Mutations in a nanobody modelled against HypA

The target was HypA, a bacterial hydrogenase maturation factor, and the binder was a nanobody of 120 residues. Every structure and binding effect described here was predicted by computation, not measured.

Target sequence: MHEGSIAQNLLAIALEKAKEYKANTITLIRIKVGEFAGVNQAALEFAFDNFSQGTIAEKASLKIISSPLLGKCRKCDEVFKIKKDNFKCSKCYSLEIDIISGEDLYIEDIEIE

Starting design: QVQLVESGGGMVQPGGSLRLSCAASGFTFYFHTMSWVRRAPGKGPEWVSSISGLGGTTLYADSVKGRFTISRDNAKNTLYLQMNSLKPEDTALYYCAKGLYYPYGGGGDWGQGTQVTVSS

Structure prediction before any mutation:
């Protein structure tokens, strides 16, 4: 189960960060999920709840925030939503763009006590 | 350090097939979208295909749709490109890249490339 492996790795990262701050409890884990990542949110939540039992994240709220696939044009600075098969700037049609959100999955932050 | 090592290139006749591989290390592979990019002689980079970290979403340039298939094996940290029905215009140096789209180099991690030559 891919979501199971993701949940285990996200939890390990969160627990390691909490250890660096000598936290007693993790109260929130906020995860950014890009539009392109293709992750089943319910399966990720289920796997996370399962793996967090017995850890300082056991009662943490898991907040999953979707992010749109956005580009920023290097020529005209336009920020635009990328349709999956079209990377041209919506304003000037340049192909010189940066992907600024929506491609990957990561922990945005955690809240601790 | 991110490291990407492409292999599997070679010389083939038109209509032939090749399978490219890219061994990845130095980052959590399945968290990241991966792409293939190519550079034909005398031309700038051209995006070819991308695959999401879990492999659930794939994209292809119009010029390769129906002929090329991107895939990944997250247990082996390896990205693949199966190229069928090869044409002379597919001749290029093929690069593996970390990220969704790298037509102009900015800040991305690229491999050394593997040469694909399609000729009679």
């Amino acid at each position: 189960m891919h979501e199971g492996s993701i949940a285990q790795n996200l939890l390990a990262i969160a627990l390691e960060k909490a250890k660096e701050y000598k936290a007693n409890t993790i109260t929130l884990i906020r995860i950014k999920v890009g539009e392109f990542a293709g992750v089943n949110q319910a399966a990720l939540e289920f796997a996370f709840d399962n793996f967090s039992q017995g850890t300082i994240a056991e009662k943490a709220s898991l907040k999953i925030i979707s992010s749109p696939l956005l580009g920023k044009c290097r020529k005209c600075d336009e920020v635009f939503k990328i349709k999956k098969d079209n990377f041209k700037c919506s304003k000037c049609y340049s192909l010189e763009i940066d992907i600024i959100s929506g491609e990957d999955l990561y922990i945005e932050d955690i809240e601790i006590e | 350090q991110v490291q990407l090592v492409e292999s599997g290139g070679g010389m083939v006749q038109p209509g032939g097939s090749l399978r490219l591989s890219c061994a990845a290390s130095g980052f959590t592979f399945y968290f990241h979208t991966m792409s293939w990019v190519r550079r034909a002689p005398g031309k700038g980079p051209e995006w070819v295909s991308s695959i999401s970290g879990l492999g659930g979403t794939t994209l292809y340039a119009d010029s390769v749709k129906g002929r090329f298939t991107i895939s990944r094996d997250n247990a082996k940290n390896t990205l693949y490109l199966q190229m069928n029905s090869l044409k002379p215009e597919d001749t290029a140096l093929y690069y593996c890249a970390k990220g969704l789209y790298y037509p102009y180099g900015g800040g991305g991690d690229w491999g050394q490339g593997t040469q694909v030559t399609v000729s009679s």

Residues are numbered sequentially along each chain, not by an antibody scheme.

The starting design met HypA with all three of its binding loops. In CDR1, Y30 and F31 lay against the target helix bearing I6, N9 and I13. Target F36 was surrounded by binder T33, the CDR2 residues S52, T57 and L59, and L100 of CDR3, while binder L54 reached target H2, I6 and V39. L100 and its neighbor Y101 covered a hydrophobic target patch that included F87 and I99. From the framework, W47 touched target F87 and K65 formed a salt bridge with target D85.

Each mutant was made from and compared with the reference, meaning the best design up to that point.

Mutant 1. H32N changed a CDR1 histidine that only grazed target D104. Predicted binding after H32N was worse than that of the reference, so histidine stayed. The mutant could not be placed reliably on HypA, and so faint an original contact does not explain the loss.

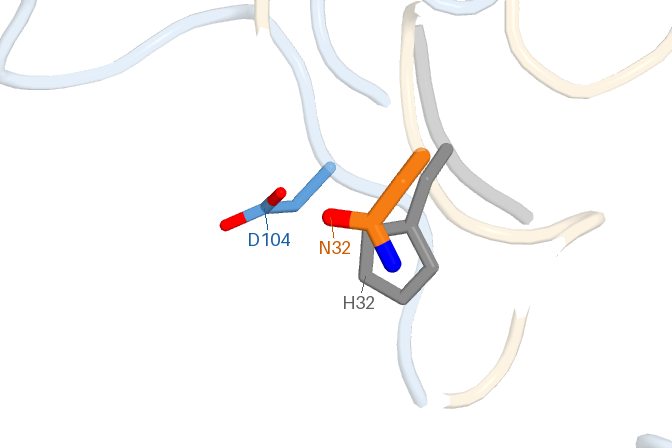
H32N beside target D104, with the old side chain in gray, the new one in orange and the target in blue. Each close-up shows one of several predicted models, with close polar atoms joined by dashes; a bond that most other predictions lack is treated as absent in the text.

Mutant 2. F31Y added a hydroxyl to the CDR1 ring that rested on target I13. In the prediction, F31Y seemed unfavorable to binding, and it was dropped. No dependable pose emerged. The ring's surroundings were largely hydrophobic, so the hydroxyl may have had to shed water without gaining a hydrogen bond in return.

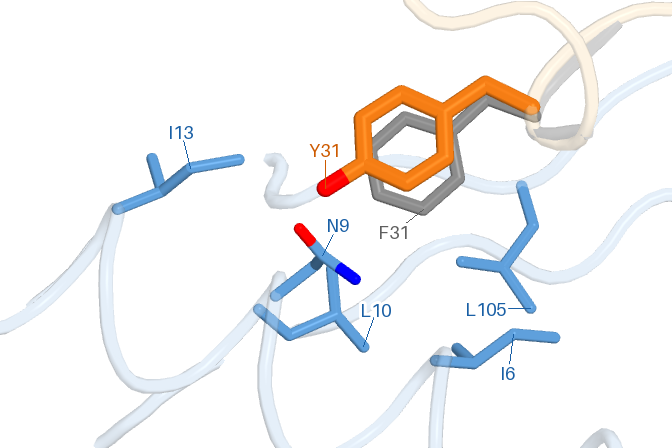
F31Y laid onto the earlier design's pose, with target I6, N9, L10, I13 and L105.

Mutant 3. L100F replaced a CDR3 leucine that nestled among target F36, L69, F87, I99 and E103, its backbone hydrogen-bonded to E103. With L100F, computed binding suffered, and leucine was retained. The mutant's placement was uncertain. Both side chains are hydrophobic, which suggests a problem of shape: a broad, rigid ring may not fit where a branched leucine does.

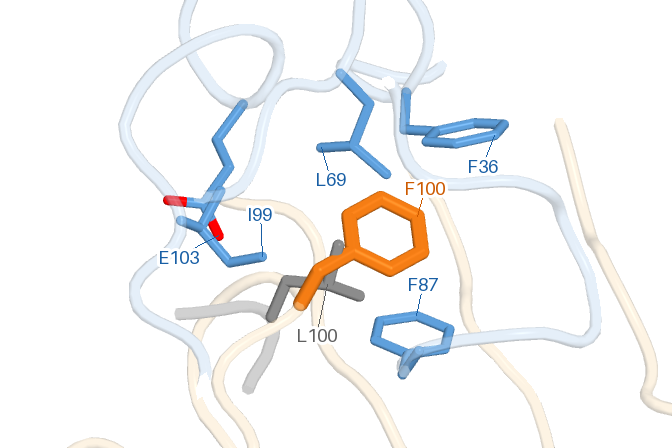
L100F among target F36, L69, F87, I99 and E103.

Mutant 4. T33A trimmed a CDR1 threonine that touched target F36 and hydrogen-bonded to the backbone of target E103. T33A was a predicted improvement, and this mutant became the reference. Alanine kept the F36 contact and, though the E103 bond was gone, its backbone bonded to target D104. Binder F31 gained a backbone-to-backbone hydrogen bond with target L105, binder H32 settled against target D104, and binder L59 reached target D85. The smaller side chain probably let the loop sit closer, repaying the loss of the hydroxyl.

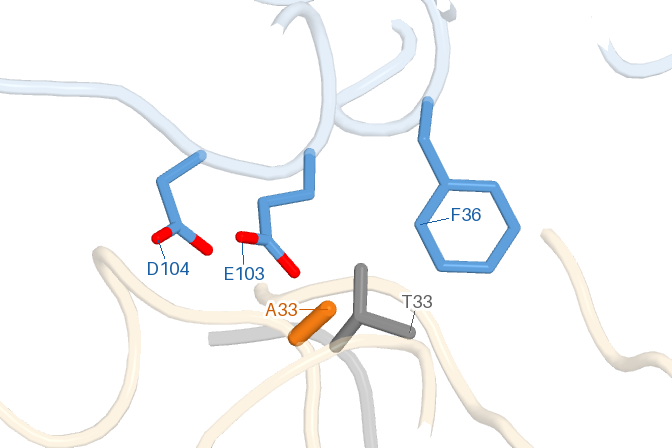
T33A with target F36, E103 and D104.

Mutant 5. Y101V changed a CDR3 tyrosine that lay against target F87, I97 and I99 and hydrogen-bonded to the backbone of target L95. Modelled binding after Y101V was far weaker, and the reference stood. There was no trustworthy pose to inspect, but valine is probably too short to cover this patch, and its side chain cannot form a hydrogen bond.

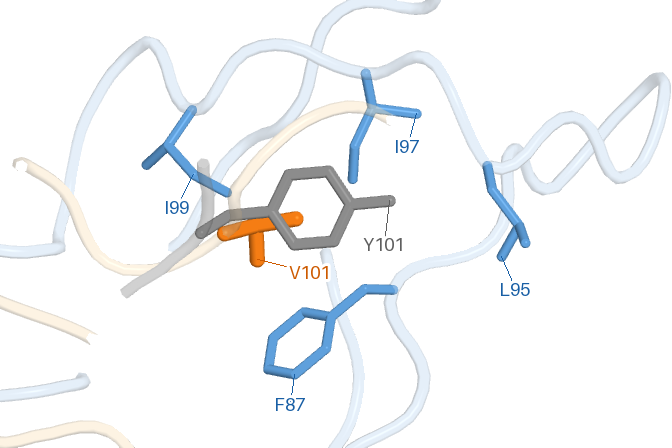
Y101V with target F87, L95, I97 and I99.

Mutant 6. S50T added a methyl group to a CDR2 serine that just brushed target F36. Binding after S50T was predicted to be far worse than that of the reference, so serine remained. The mutant found no convincing position on the target. A residue with little target contact can still be tightly enclosed, and the methyl may have crowded the binder residues around target F36.

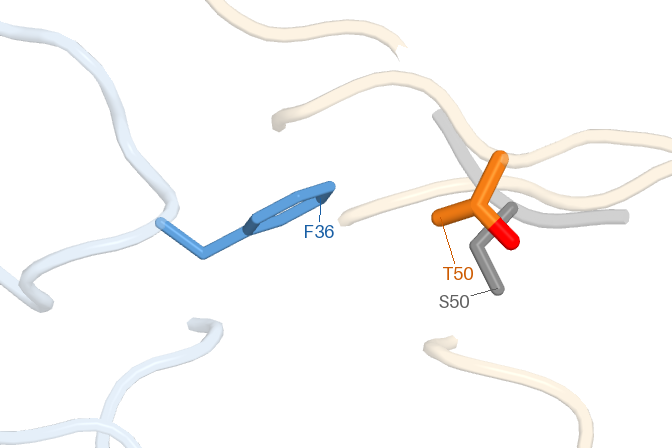
S50T beside target F36.

Mutant 7. S52T made the same substitution at a CDR2 serine that sat directly against target F36. Placed in the reference, S52T appeared highly unfavorable to computed binding and was discarded. Its new contacts could not be assigned with confidence. Threonine branches right next to the backbone, and there was plausibly no room for that branch beside the target's ring.

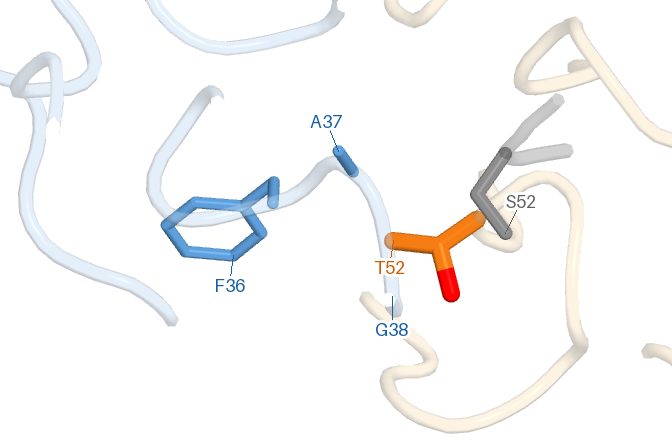
S52T with target F36, A37 and G38.

Mutant 8. A33N put an amide in place of the alanine that touched target F36 and bonded through its backbone to target D104. With A33N, predicted binding suffered badly, and alanine was kept. No reliable complex was obtained. Since alanine outranked both threonine and asparagine, this position seemed to favor a small, nonpolar side chain.

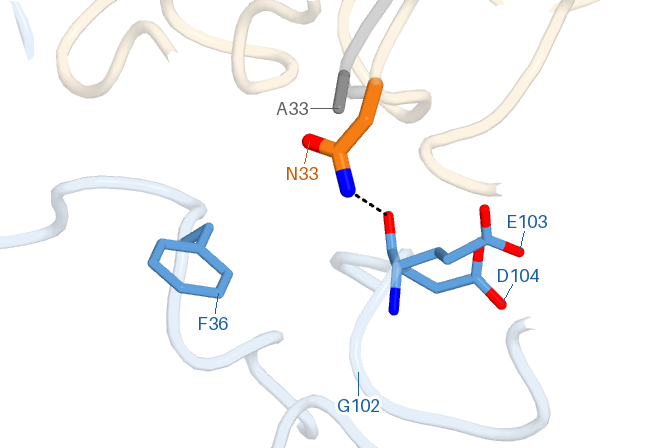
A33N with target F36, G102, E103 and D104.

Mutant 9. Y102K replaced a CDR3 tyrosine that had no consistent contact with HypA. Y102K was computed to be an improvement and joined T33A in the reference. Lysine made no lasting contact either, so the contacts do not explain the gain. Longer-range attraction to acidic target residues such as E96 is one untested possibility.

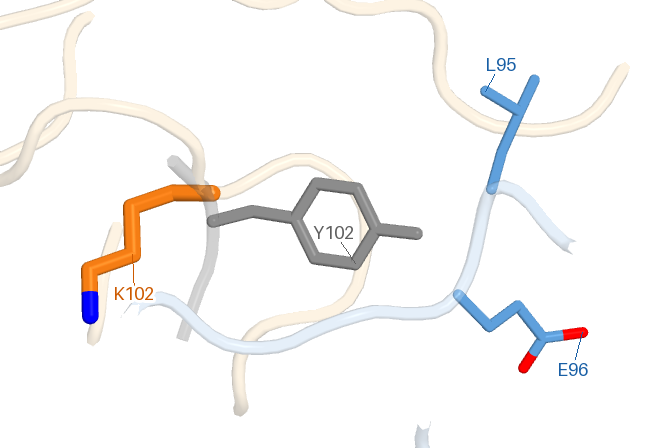
Y102K near target L95 and E96.

Mutant 10. Y101M exchanged the tyrosine on target F87, I97 and I99 for a flexible hydrophobic chain. Expected binding after Y101M was much weaker, and tyrosine stayed. The pose was again uncertain. Methionine reaches farther than valine, so length and hydrophobicity were apparently not enough without the flat ring, its hydroxyl, or both.

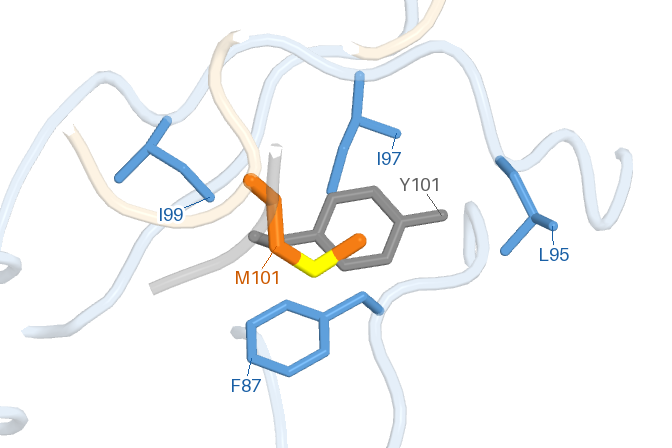
Y101M with target F87, L95, I97 and I99.

Mutant 11. Y101R put a positive charge where tyrosine had covered that patch and bonded to the backbone of target L95. Modelled binding after Y101R was far worse than that of the reference, which was retained. Arginine held no stable contact with HypA. It can donate hydrogen bonds, but burying its charge against hydrophobic residues would probably be costly, and like valine and methionine it lacks an aromatic ring.

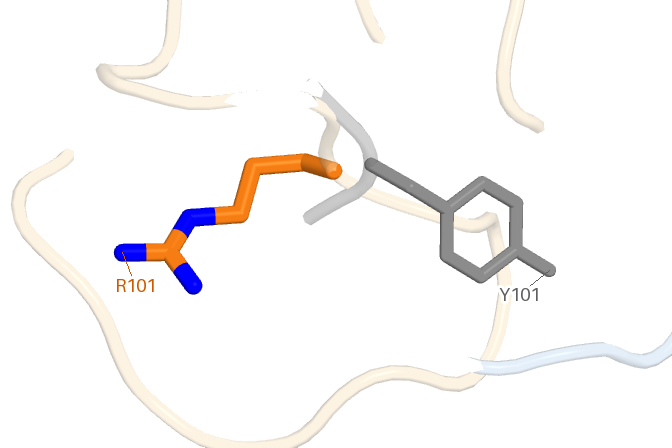
Y101R, with the old binder laid onto the new pose and no target residues drawn.

Mutant 12. Y30L changed a CDR1 tyrosine that leaned on target I6 and N9 and hydrogen-bonded to N9. The prediction found Y30L favorable to binding, and it was carried forward with T33A and Y102K. Leucine lay against target S5 and I6 and gave up the N9 bond. It may have fitted the helix surface more neatly, and a hydrogen bond is often worth little where water can replace it.

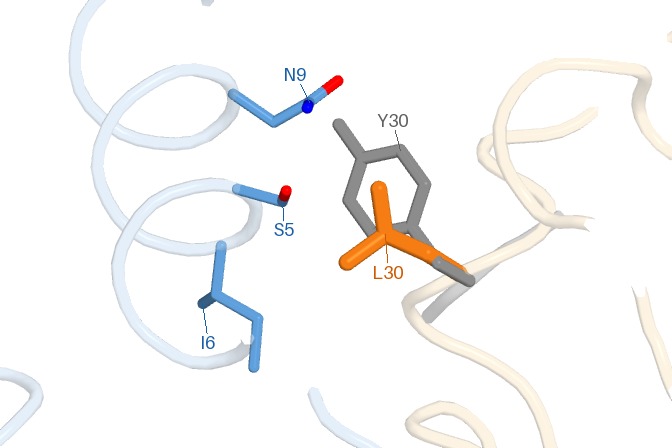
Y30L with target S5, I6 and N9.

Mutant 13. T57Y enlarged a CDR2 residue that touched target F36. With T57Y, computed binding was essentially unaffected, and the reference kept threonine. Tyrosine preserved the F36 contact and also reached target G38. There seemed to be spare room on this side of F36, though filling it brought no clear benefit.

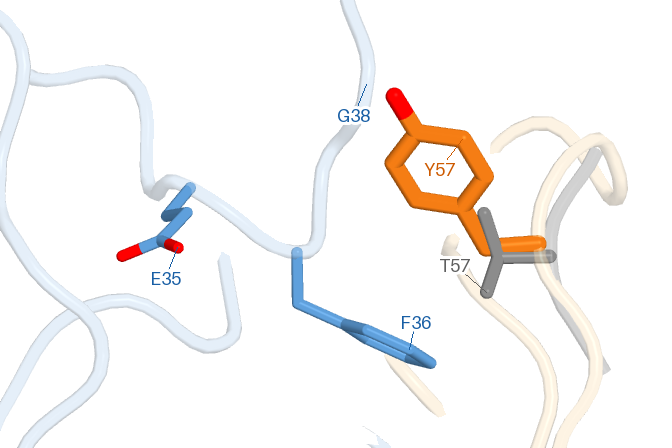
T57Y with target E35, F36 and G38.

Mutant 14. Y104H altered a CDR3 tyrosine that rested on target L95 and E96 and bonded through its backbone to target R74. Y104H was predicted to be a wash and was not adopted. Histidine still touched E96 and formed a hydrogen bond to the L95 backbone, which perhaps offset the lost R74 bond and L95 packing.

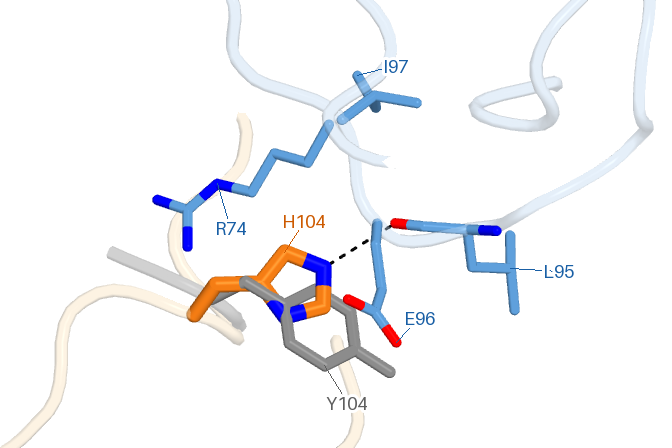
Y104H with target R74, L95, E96 and I97.

Mutant 15. Y104F removed only the hydroxyl from that tyrosine, which contacted target R74, L95 and E96. Modelled binding after Y104F was about the same, leaving the reference unchanged. Phenylalanine preserved those contacts, and binder W47 gained one with target D85. The hydroxyl therefore appeared dispensable here.

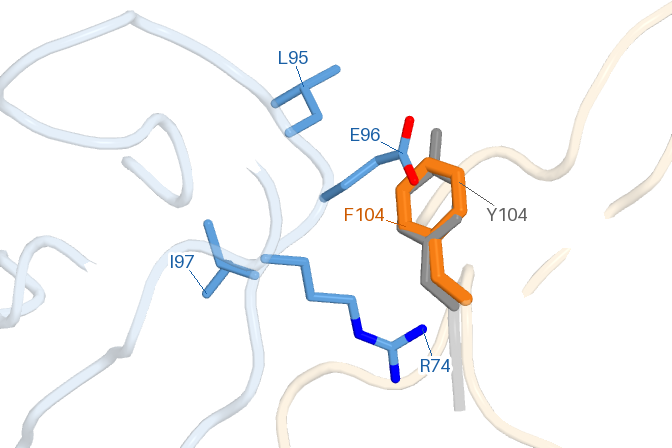
Y104F with target R74, L95, E96 and I97.

Mutant 16. S52L put a larger, hydrophobic side chain in place of the serine against target F36. Predicted binding after S52L was far worse than that of the reference, and serine was kept. Leucine touched F36 itself, but binder A33 and T57 both lost their contact with it. Binder L54 traded its packing against target H2 for a backbone hydrogen bond and met target A37 and V39. Together with S52T, this suggested that extra bulk at position 52 disturbs the fit around F36.

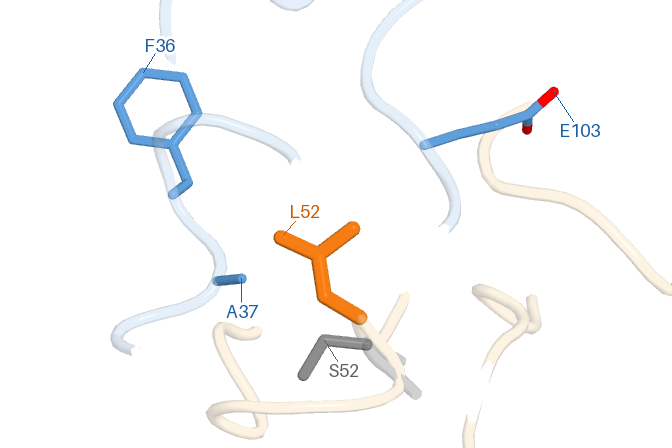
S52L with target F36, A37 and E103.

Mutant 17. H32L replaced the CDR1 histidine, which by now both pressed against target D104 and hydrogen-bonded to it. H32L seemed unfavorable to computed binding and was set aside. Leucine kept the contact but not the bond, and a nonpolar group is probably a poor partner for that carboxylate. Asparagine had also fallen short, in the starting design, so polarity alone may not substitute for histidine's shape and reach.

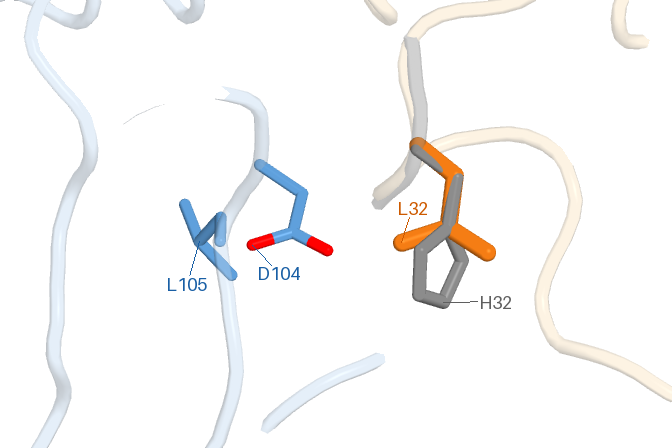
H32L with target D104 and L105.

The best design overall was mutant 12, which carried Y30L, T33A and Y102K. It was predicted to bind far better than the starting design, and its interface was modelled with confidence.

Final design: QVQLVESGGGMVQPGGSLRLSCAASGFTFLFHAMSWVRRAPGKGPEWVSSISGLGGTTLYADSVKGRFTISRDNAKNTLYLQMNSLKPEDTALYYCAKGLYKPYGGGGDWGQGTQVTVSS

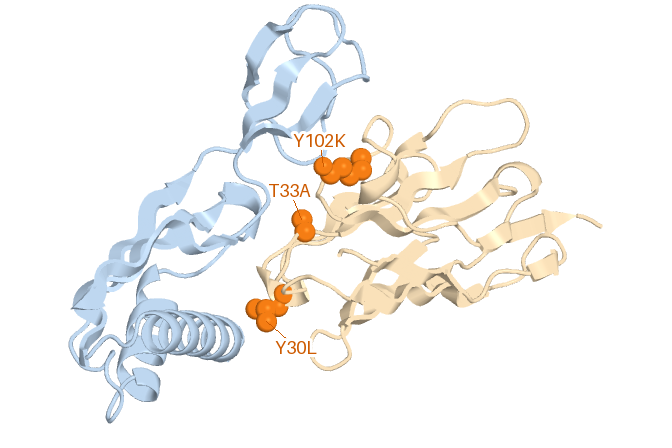
The whole final complex, with HypA in pale blue, the binder in pale orange and the side chains that differ from the start as orange spheres.

Against HypA, the predictions favored close hydrophobic packing by CDR3, with leucine at binder position 100 and tyrosine at 101 covering the patch around target F87 and I99. Beside target F36 they favored small binder residues: alanine at 33 and serine at 50 and 52. Elsewhere in CDR1 they preferred leucine at 30 and phenylalanine at 31 against the target helix, and histidine at 32 beside target D104, with the loop's backbone bonded to target D104 and L105. Lysine was preferred to tyrosine at binder position 102 for unclear reasons, while 57 accepted tyrosine and 104 accepted other rings. The binder changes they disfavored were added bulk at 33, 50, 52 or 100, a hydroxyl on the ring at 31, and every tested replacement of H32 or Y101.